Our target is the sirohydrochlorin cobaltochelatase CbiX from Betaproteobacteria: MPLDRDAIVLFAHGSRGARWSEPLLRLQAELLRSHPDLAVPIAYLELQPPTLEESLAALAASGKRRIAVAPVFWARGGHILDDLPGILAAFRQRCPDAEVQVLPVLSELPGITSFLAQAIAGMDAG

We start from this 63-residue, three-helix minibinder: SPAEERALERLRRAIDLLDISSPNPEIRRKAEAFRARGGNDRDDARRTLIEILAIIAREEAEQ

Predicted starting complex, target first:
Amino acid sequence: MPLDRDAIVLFAHGSRGARWSEPLLRLQAELLRSHPDLAVPIAYLELQPPTLEESLAALAASGKRRIAVAPVFWARGGHILDDLPGILAAFRQRCPDAEVQVLPVLSELPGITSFLAQAIAGMDAG
Amino acid sequence: SPAEERALERLRRAIDLLDISSPNPEIRRKAEAFRARGGNDRDDARRTLIEILAIIAREEAEQ
Repeated sequence: MPLDRDAIVLFAHGSRGARWSEPLLRLQAELLRSHPDLAVPIAYLELQPPTLEESLAALAASGKRRIAVAPVFWARGGHILDDLPGILAAFRQRCPDAEVQVLPVLSELPGITSFLAQAIAGMDAG
Repeated sequence: SPAEERALERLRRAIDLLDISSPNPEIRRKAEAFRARGGNDRDDARRTLIEILAIIAREEAEQ
């Protein structure tokens, strides 16, 4: 089934390490490969541009209407994502014709526990 | 063997995913050390993944 969205923002913490972003870029590339018409910008919580607010504004300005935010965070704990509801509420007020939803954090994805258990046990991935 | 290579690649992907999913520098350091050692040994990858998951579990318990 095709995705029911125009854009997915990969929302990550940010880092200045040269090799840190490689897995994030790989994730972006996989999404673009499987869904070539999807916009997949990367936005950061801190340490580097763009912010999530900036990325959402740019998507709306380019005509994207059905936007998802994919938090590339293991869990919601530690207040890391406390500002997210306010950011989304402000975006919805400024851009009422666009829809934005937040996808699950990594620990909440279906199948993640099974994947990690298989990797740890050394079972054949076959 | 192809099965062993697929298992190793799965471990590499899990380590990479957890590395980008946390601001904790200890996780970053363990992932970087694994890659610096070549990232080609399945037992090393498994140990690295388990150590990273332990750090995550401690963080969740402290919150």

The site takes in the target's helical Trp20, Pro23 and Arg26, its loop around Trp74, and its largely hydrophobic stretch from Phe115 to Ile120. Every structure and every shift in binding here comes from computation, not measurement. Each step mutates the best design so far, which we call the baseline.

## Step 1: Positions 17 and 35

We begin with glutamate in place of both Leu17, which rests against the target's Leu106, and Arg35, which has no steady partner. Consider this pair, which tends to worsen predicted binding greatly. The binder can no longer be placed reliably. Putting a charge against leucine is a plausible cause, though the two mutations are not separated.

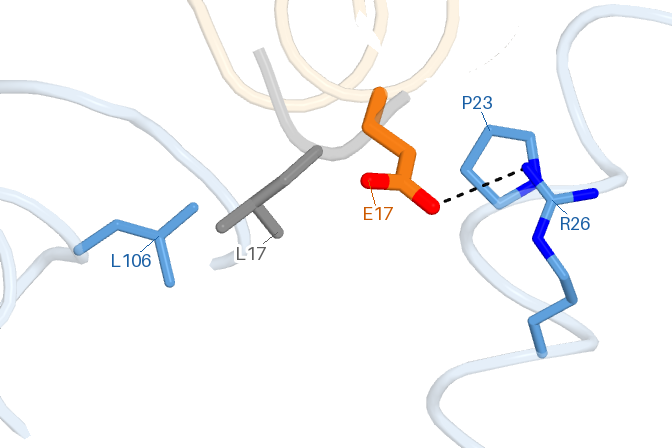
Glutamate (orange) in place of Leu17 (gray), with the target's Pro23, Arg26 and Leu106 in blue. In every panel, a dashed line is a polar contact in that particular model; the description keeps to bonds found in a majority of the models.

## Step 2: Positions 14, 46 and 49

Next come glycine in place of Ala14, phenylalanine in place of Arg46 and lysine in place of Leu49. Ala14 touches the target's Phe115; the others meet its Ile120, with Arg46 hydrogen-bonding to the backbone there. Our model suggests that the trio severely hinders recognition, leaving no trustworthy binding geometry. The fit around Ile120 probably suffers.

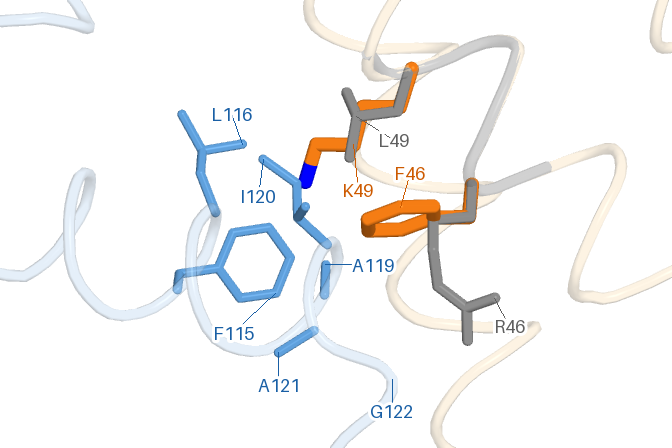
Phenylalanine and lysine in place of Arg46 and Leu49, overlaid on the earlier pose near the target's Leu116 and Ile120.

## Step 3: Position 55

Now we try valine in place of Ile55, which makes no lasting target contact. In terms of predicted binding, this is neither a gain nor a loss. Valine finds no partner either, and isoleucine stays.

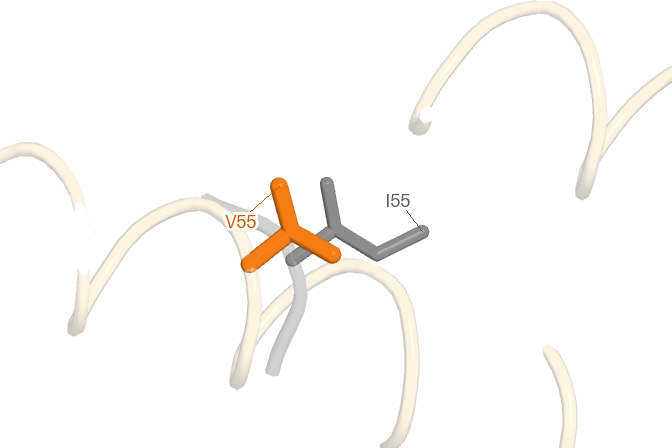
Valine in place of Ile55, with no target residue close enough to draw.

## Step 4: Positions 10 and 53

We put methionine in place of Arg10, which lies against the target's Phe115, Ala119 and Ala125, and glutamine in place of Leu53, which grazes its Leu116 and Ile120. Set against the baseline, this variant is predicted to underperform. Its placement is uncertain, but a polar glutamine may suit those greasy neighbors poorly.

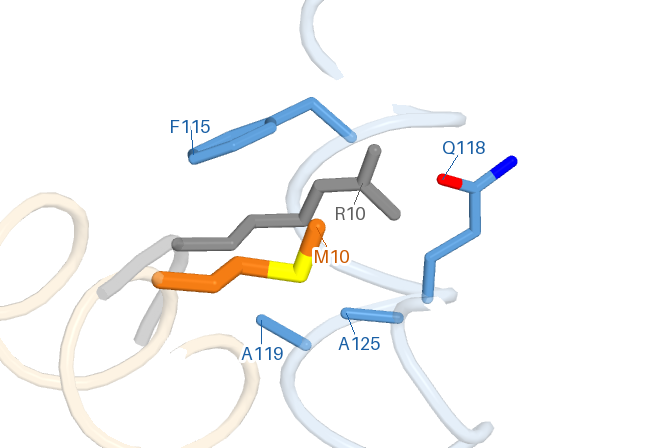
Methionine in place of Arg10, near the target's Phe115, Gln118, Ala119 and Ala125.

## Step 5: Positions 14 and 28

Here we have glycine in place of Ala14, beside the target's Phe115, and threonine in place of Arg28, which hydrogen-bonds to its Ser15 and leans on its Trp20. These mutations in the binder are expected to leave binding about as it is. The hydrogen bond goes and both ring contacts fade, so they appear dispensable. We keep neither mutation, but suspicion in step 2 shifts toward positions 46 and 49.

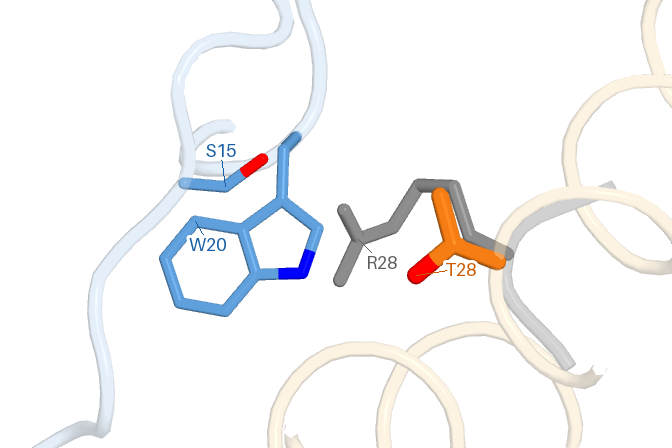
Threonine in place of Arg28, near the target's Ser15 and Trp20.

## Step 6: Positions 49, 53 and 56

Take lysine in place of Leu49, histidine in place of Leu53 and leucine in place of Ile56. The originals respectively touch the target's Ile120, brush its Leu116 and Ile120, and meet its Trp74. If we introduce all three, we see far looser predicted binding. No dependable arrangement emerges, perhaps because polar groups now face a hydrophobic helix.

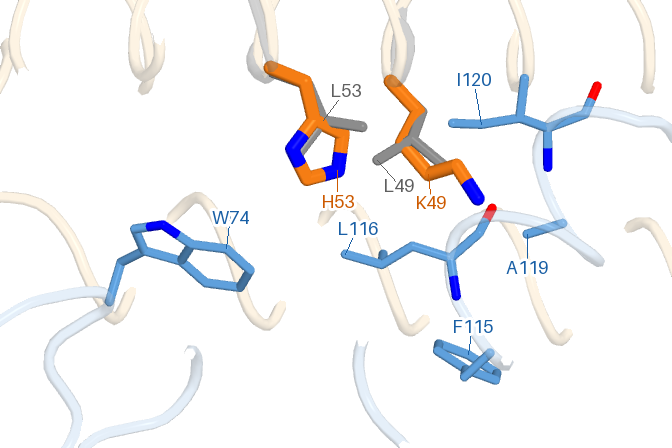
Histidine and lysine in place of Leu53 and Leu49, overlaid on the earlier pose near the target's Trp74, Leu116 and Ile120.

## Step 7: Positions 20, 49 and 56

We put leucine in place of Ile20, which nestles among the target's Trp20, Pro23, Leu24 and Val72. With it come asparagine in place of Leu49 and valine in place of Ile56, which contact the target's Ile120 and Trp74 respectively. Consider this set, which tends to worsen computed binding sharply. The new contacts are unresolved; altered branching at 20 or polarity at 49 could be responsible.

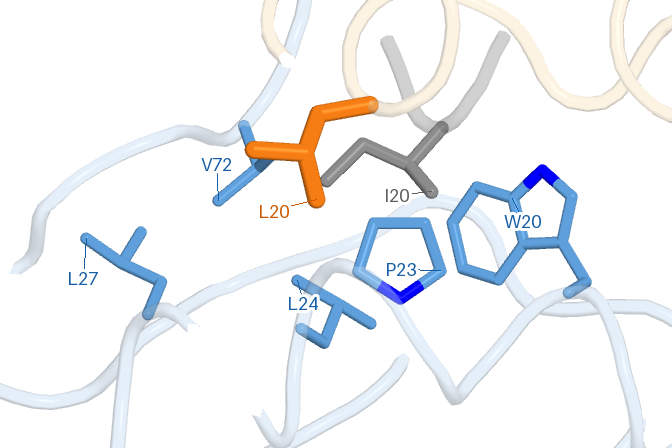
Leucine in place of Ile20, among the target's Trp20, Pro23, Leu24, Leu27 and Val72.

## Step 8: Position 40

Next is serine in place of Asn40, a loop residue with no regular target partner. Our model suggests that this hardly affects recognition. Serine also stays unengaged, and the binder's Gln63 loses its hydrogen bond to the target's Gly78 at no apparent cost. The baseline stands.

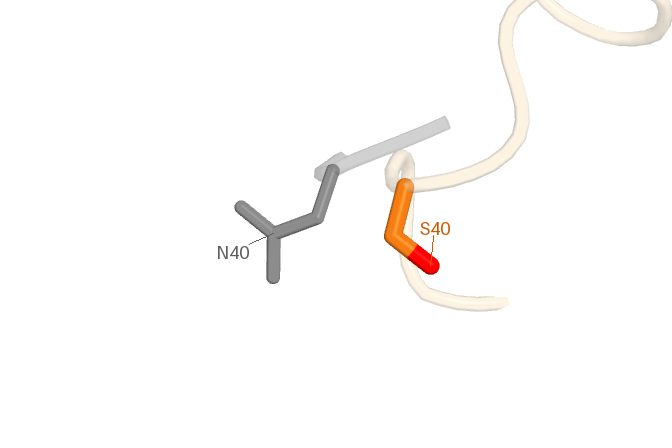
Serine in place of Asn40, with no target residue within drawing range.

## Step 9: Position 56

Now we isolate valine in place of Ile56, against the target's Trp74. In terms of modelled binding, we neither gain nor lose. The shorter side chain still reaches the ring, which may be enough, although the binder's Gln63 again drops its hydrogen bond. The baseline is unchanged.

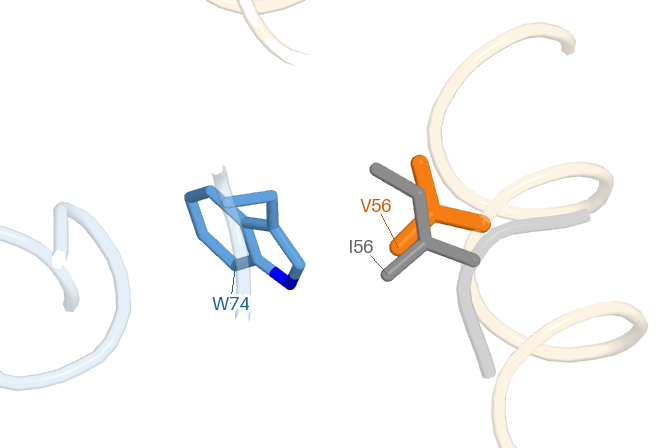
Valine in place of Ile56, beside the target's Trp74.

## Step 10: Position 50

We try methionine in place of Ile50, another neighbor of the target's Ile120. Against the baseline, the prediction is roughly a tie, so isoleucine stays. Methionine holds no steady contact, suggesting that this one contributes little.

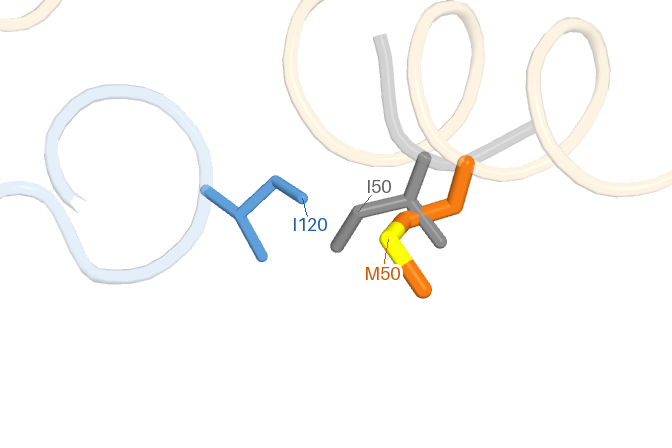
Methionine in place of Ile50, near the target's Ile120.

## Step 11: Positions 2 and 19

Here we have glycine in place of Pro2, which has no steady partner, and tyrosine in place of Asp19, whose backbone hydrogen-bonds to the target's Trp20. These mutations in the binder are predicted to strengthen binding greatly, and both enter the baseline.

Tyr19 now lies against that tryptophan, though the backbone bond drops out. The binder's Ser21 gains contact with the target's Val72, while its own Gln63 loses the hydrogen bond. Aromatic packing is the likeliest benefit, since tyrosine offers a broad ring that aspartate lacks, but we cannot exclude a role for glycine.

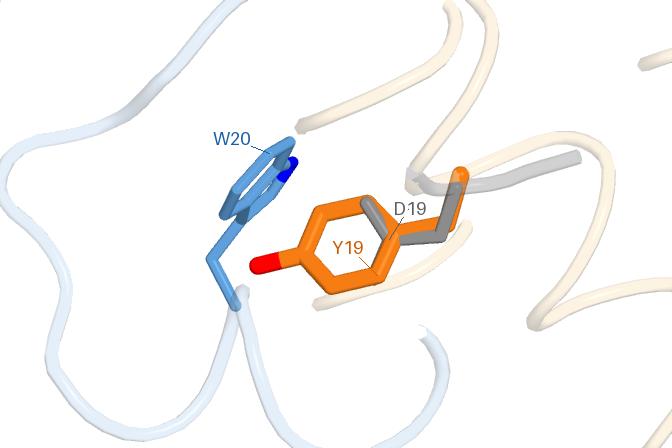
Tyrosine in place of Asp19, beside the target's Trp20.

## Step 12: Positions 6, 10 and 14

Take isoleucine in place of Arg6, proline in place of Arg10 and leucine in place of Ala14. Arg6 forms a salt bridge with the target's Asp124, Arg10 now touches its Ala119 and hydrogen-bonds to its Met123 backbone, and Ala14 meets its Phe115. If we introduce these, we expect much looser binding. No convincing pose remains. Proline may disrupt the helix, leucine may crowd the interface, and isoleucine cannot form a salt bridge.

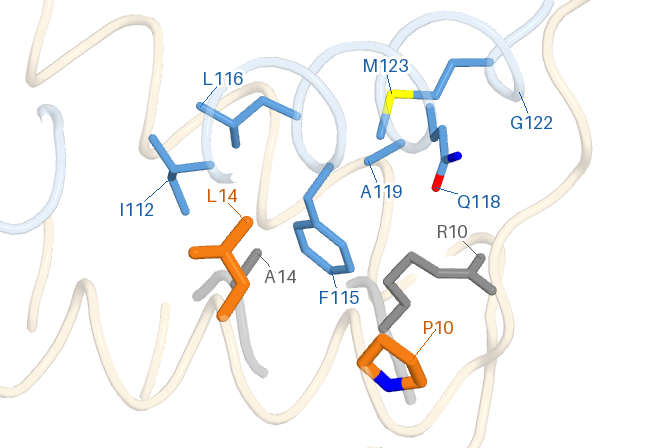
Proline and leucine in place of Arg10 and Ala14, near the target's Phe115, Ala119 and Met123.

## Step 13: Position 56

We return to valine in place of Ile56, still against the target's Trp74. Consider the same mutation on this baseline, where it tends to improve predicted binding, so we keep it.

Valine retains the ring contact. Elsewhere, the binder's Tyr19 gains a backbone hydrogen bond to the target's Trp20, and the binder's Ala7 leaves the target's Gly122. Local contacts don't explain the difference from step 9; perhaps the smaller side chain helps this version of the binder settle.

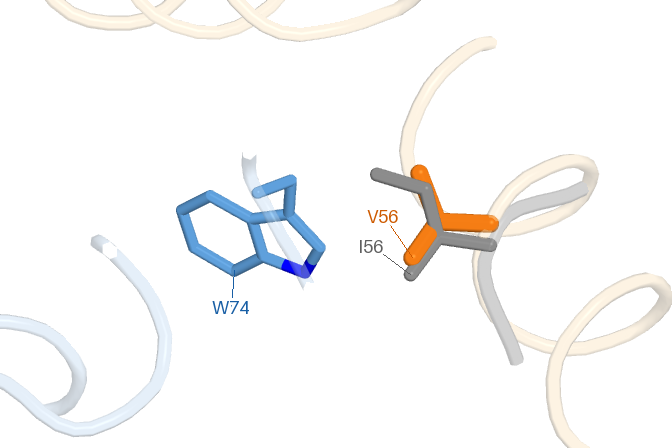
Valine in place of Ile56, next to the target's Trp74.

## Step 14: Position 62

Next is arginine in place of Glu62, which has no persistent target contact. Our model suggests that reversing this charge leaves recognition much the same. Arginine finds no partner, and the binder's Arg28 slips off the target's Trp20. We keep glutamate.

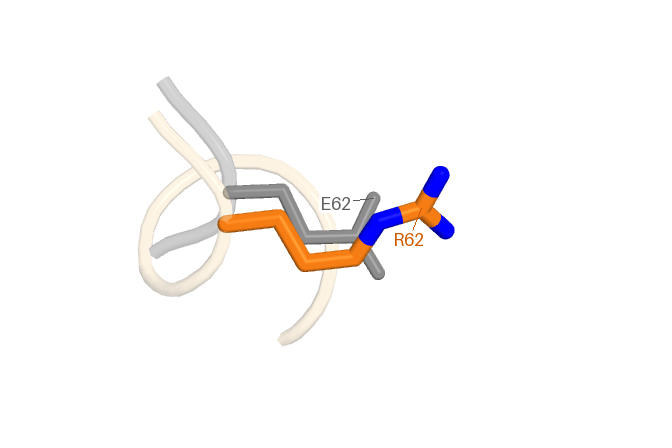
Arginine in place of Glu62, with no target residue near enough to show.

## Step 15: Positions 17, 23 and 53

We put arginine in place of Leu17, leucine in place of the binder's Pro23 and phenylalanine in place of Leu53. Leu17 meets the target's Leu106, the proline touches its His13 and Ile80, and Leu53 skims its Leu116 and Ile120. In terms of predicted binding, this is a long way backward. The new contacts cannot be trusted, but as in step 1, a charge at position 17 is a reasonable suspect.

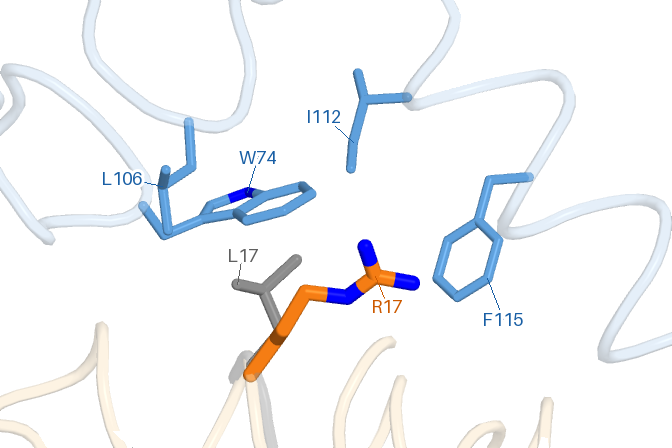
Arginine in place of Leu17, overlaid on the earlier pose near the target's Trp74, Leu106, Ile112 and Phe115.

## Step 16: Positions 13, 27 and 55

Now we try alanine in place of Arg13, which grazes the target's Phe115, and valine in place of both Ile27 and Ile55, which lack steady target contacts. This set is predicted to outperform the baseline, and we carry it forward.

The mutated positions gain no contacts. Elsewhere, the binder's Ala7, Arg46 and Glu60 pick up the target's Gly122, Ile120 and Ala75 respectively, while the binder's Arg28 leaves the target's Trp20. Arg13 lies near the target's Arg26 in the starting design, so reduced repulsion is conceivable, but no single mutation can take the credit.

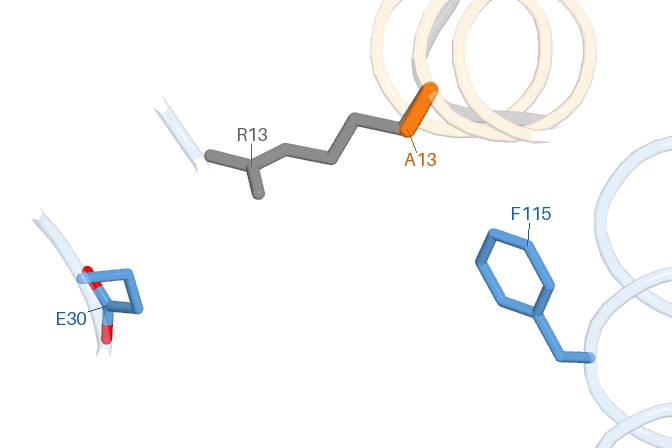
Alanine in place of Arg13, near the target's Glu30 and Phe115.

## Step 17: Position 62

We revisit arginine in place of Glu62, still without a target partner. This mutation in the binder is computed to leave binding essentially as is. Arginine again engages nothing steadily, and the binder's Ala7 loses touch with the target's Gly122. Glutamate stays.

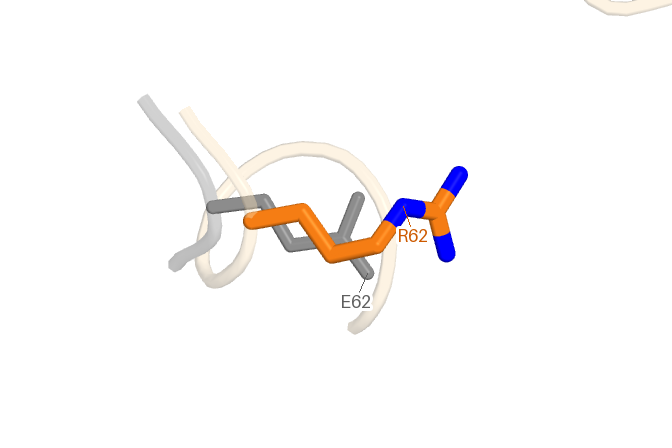
Arginine in place of Glu62, with no target residue close enough to appear.

## What the predictions favor

Our best design comes from step 16 and is predicted to bind far better than the start. It carries Gly2, Ala13, Tyr19, Val27, Val55 and Val56: SGAEERALERLRAAIDLLYISSPNPEVRRKAEAFRARGGNDRDDARRTLIEILAVVAREEAEQ

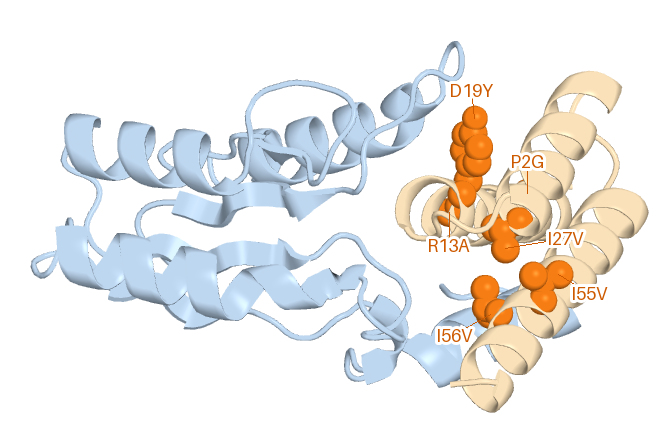
The whole final complex, with the target pale blue, the binder pale orange and side chains that differ from the start as orange spheres.

So what does this target want? The predictions favor a hydrophobic face on the binder: leucine at 17 against the target's Leu106, isoleucine at 20 between its Trp20 and Val72, and leucine at 49 against its Leu116 and Ile120. They also favor tyrosine at 19 on the target's Trp20 and, in that setting, valine at 56 on its Trp74. Of these positions, only 56 is tested alone, so the rest is inference.

Around that face, the best design keeps salt bridges from its Arg6 and Asp16 to the target's Asp124 and Arg26, and backbone pairing between its Ser21 and the target's Trp74. Binder positions 28, 40, 50, 55 and 62 tolerate the substitutions tried.

Finally, judging from combined mutations, the predictions favor keeping binder position 14 small and avoiding charge at 17, polar side chains at 49 and 53, and proline in the middle of the first helix.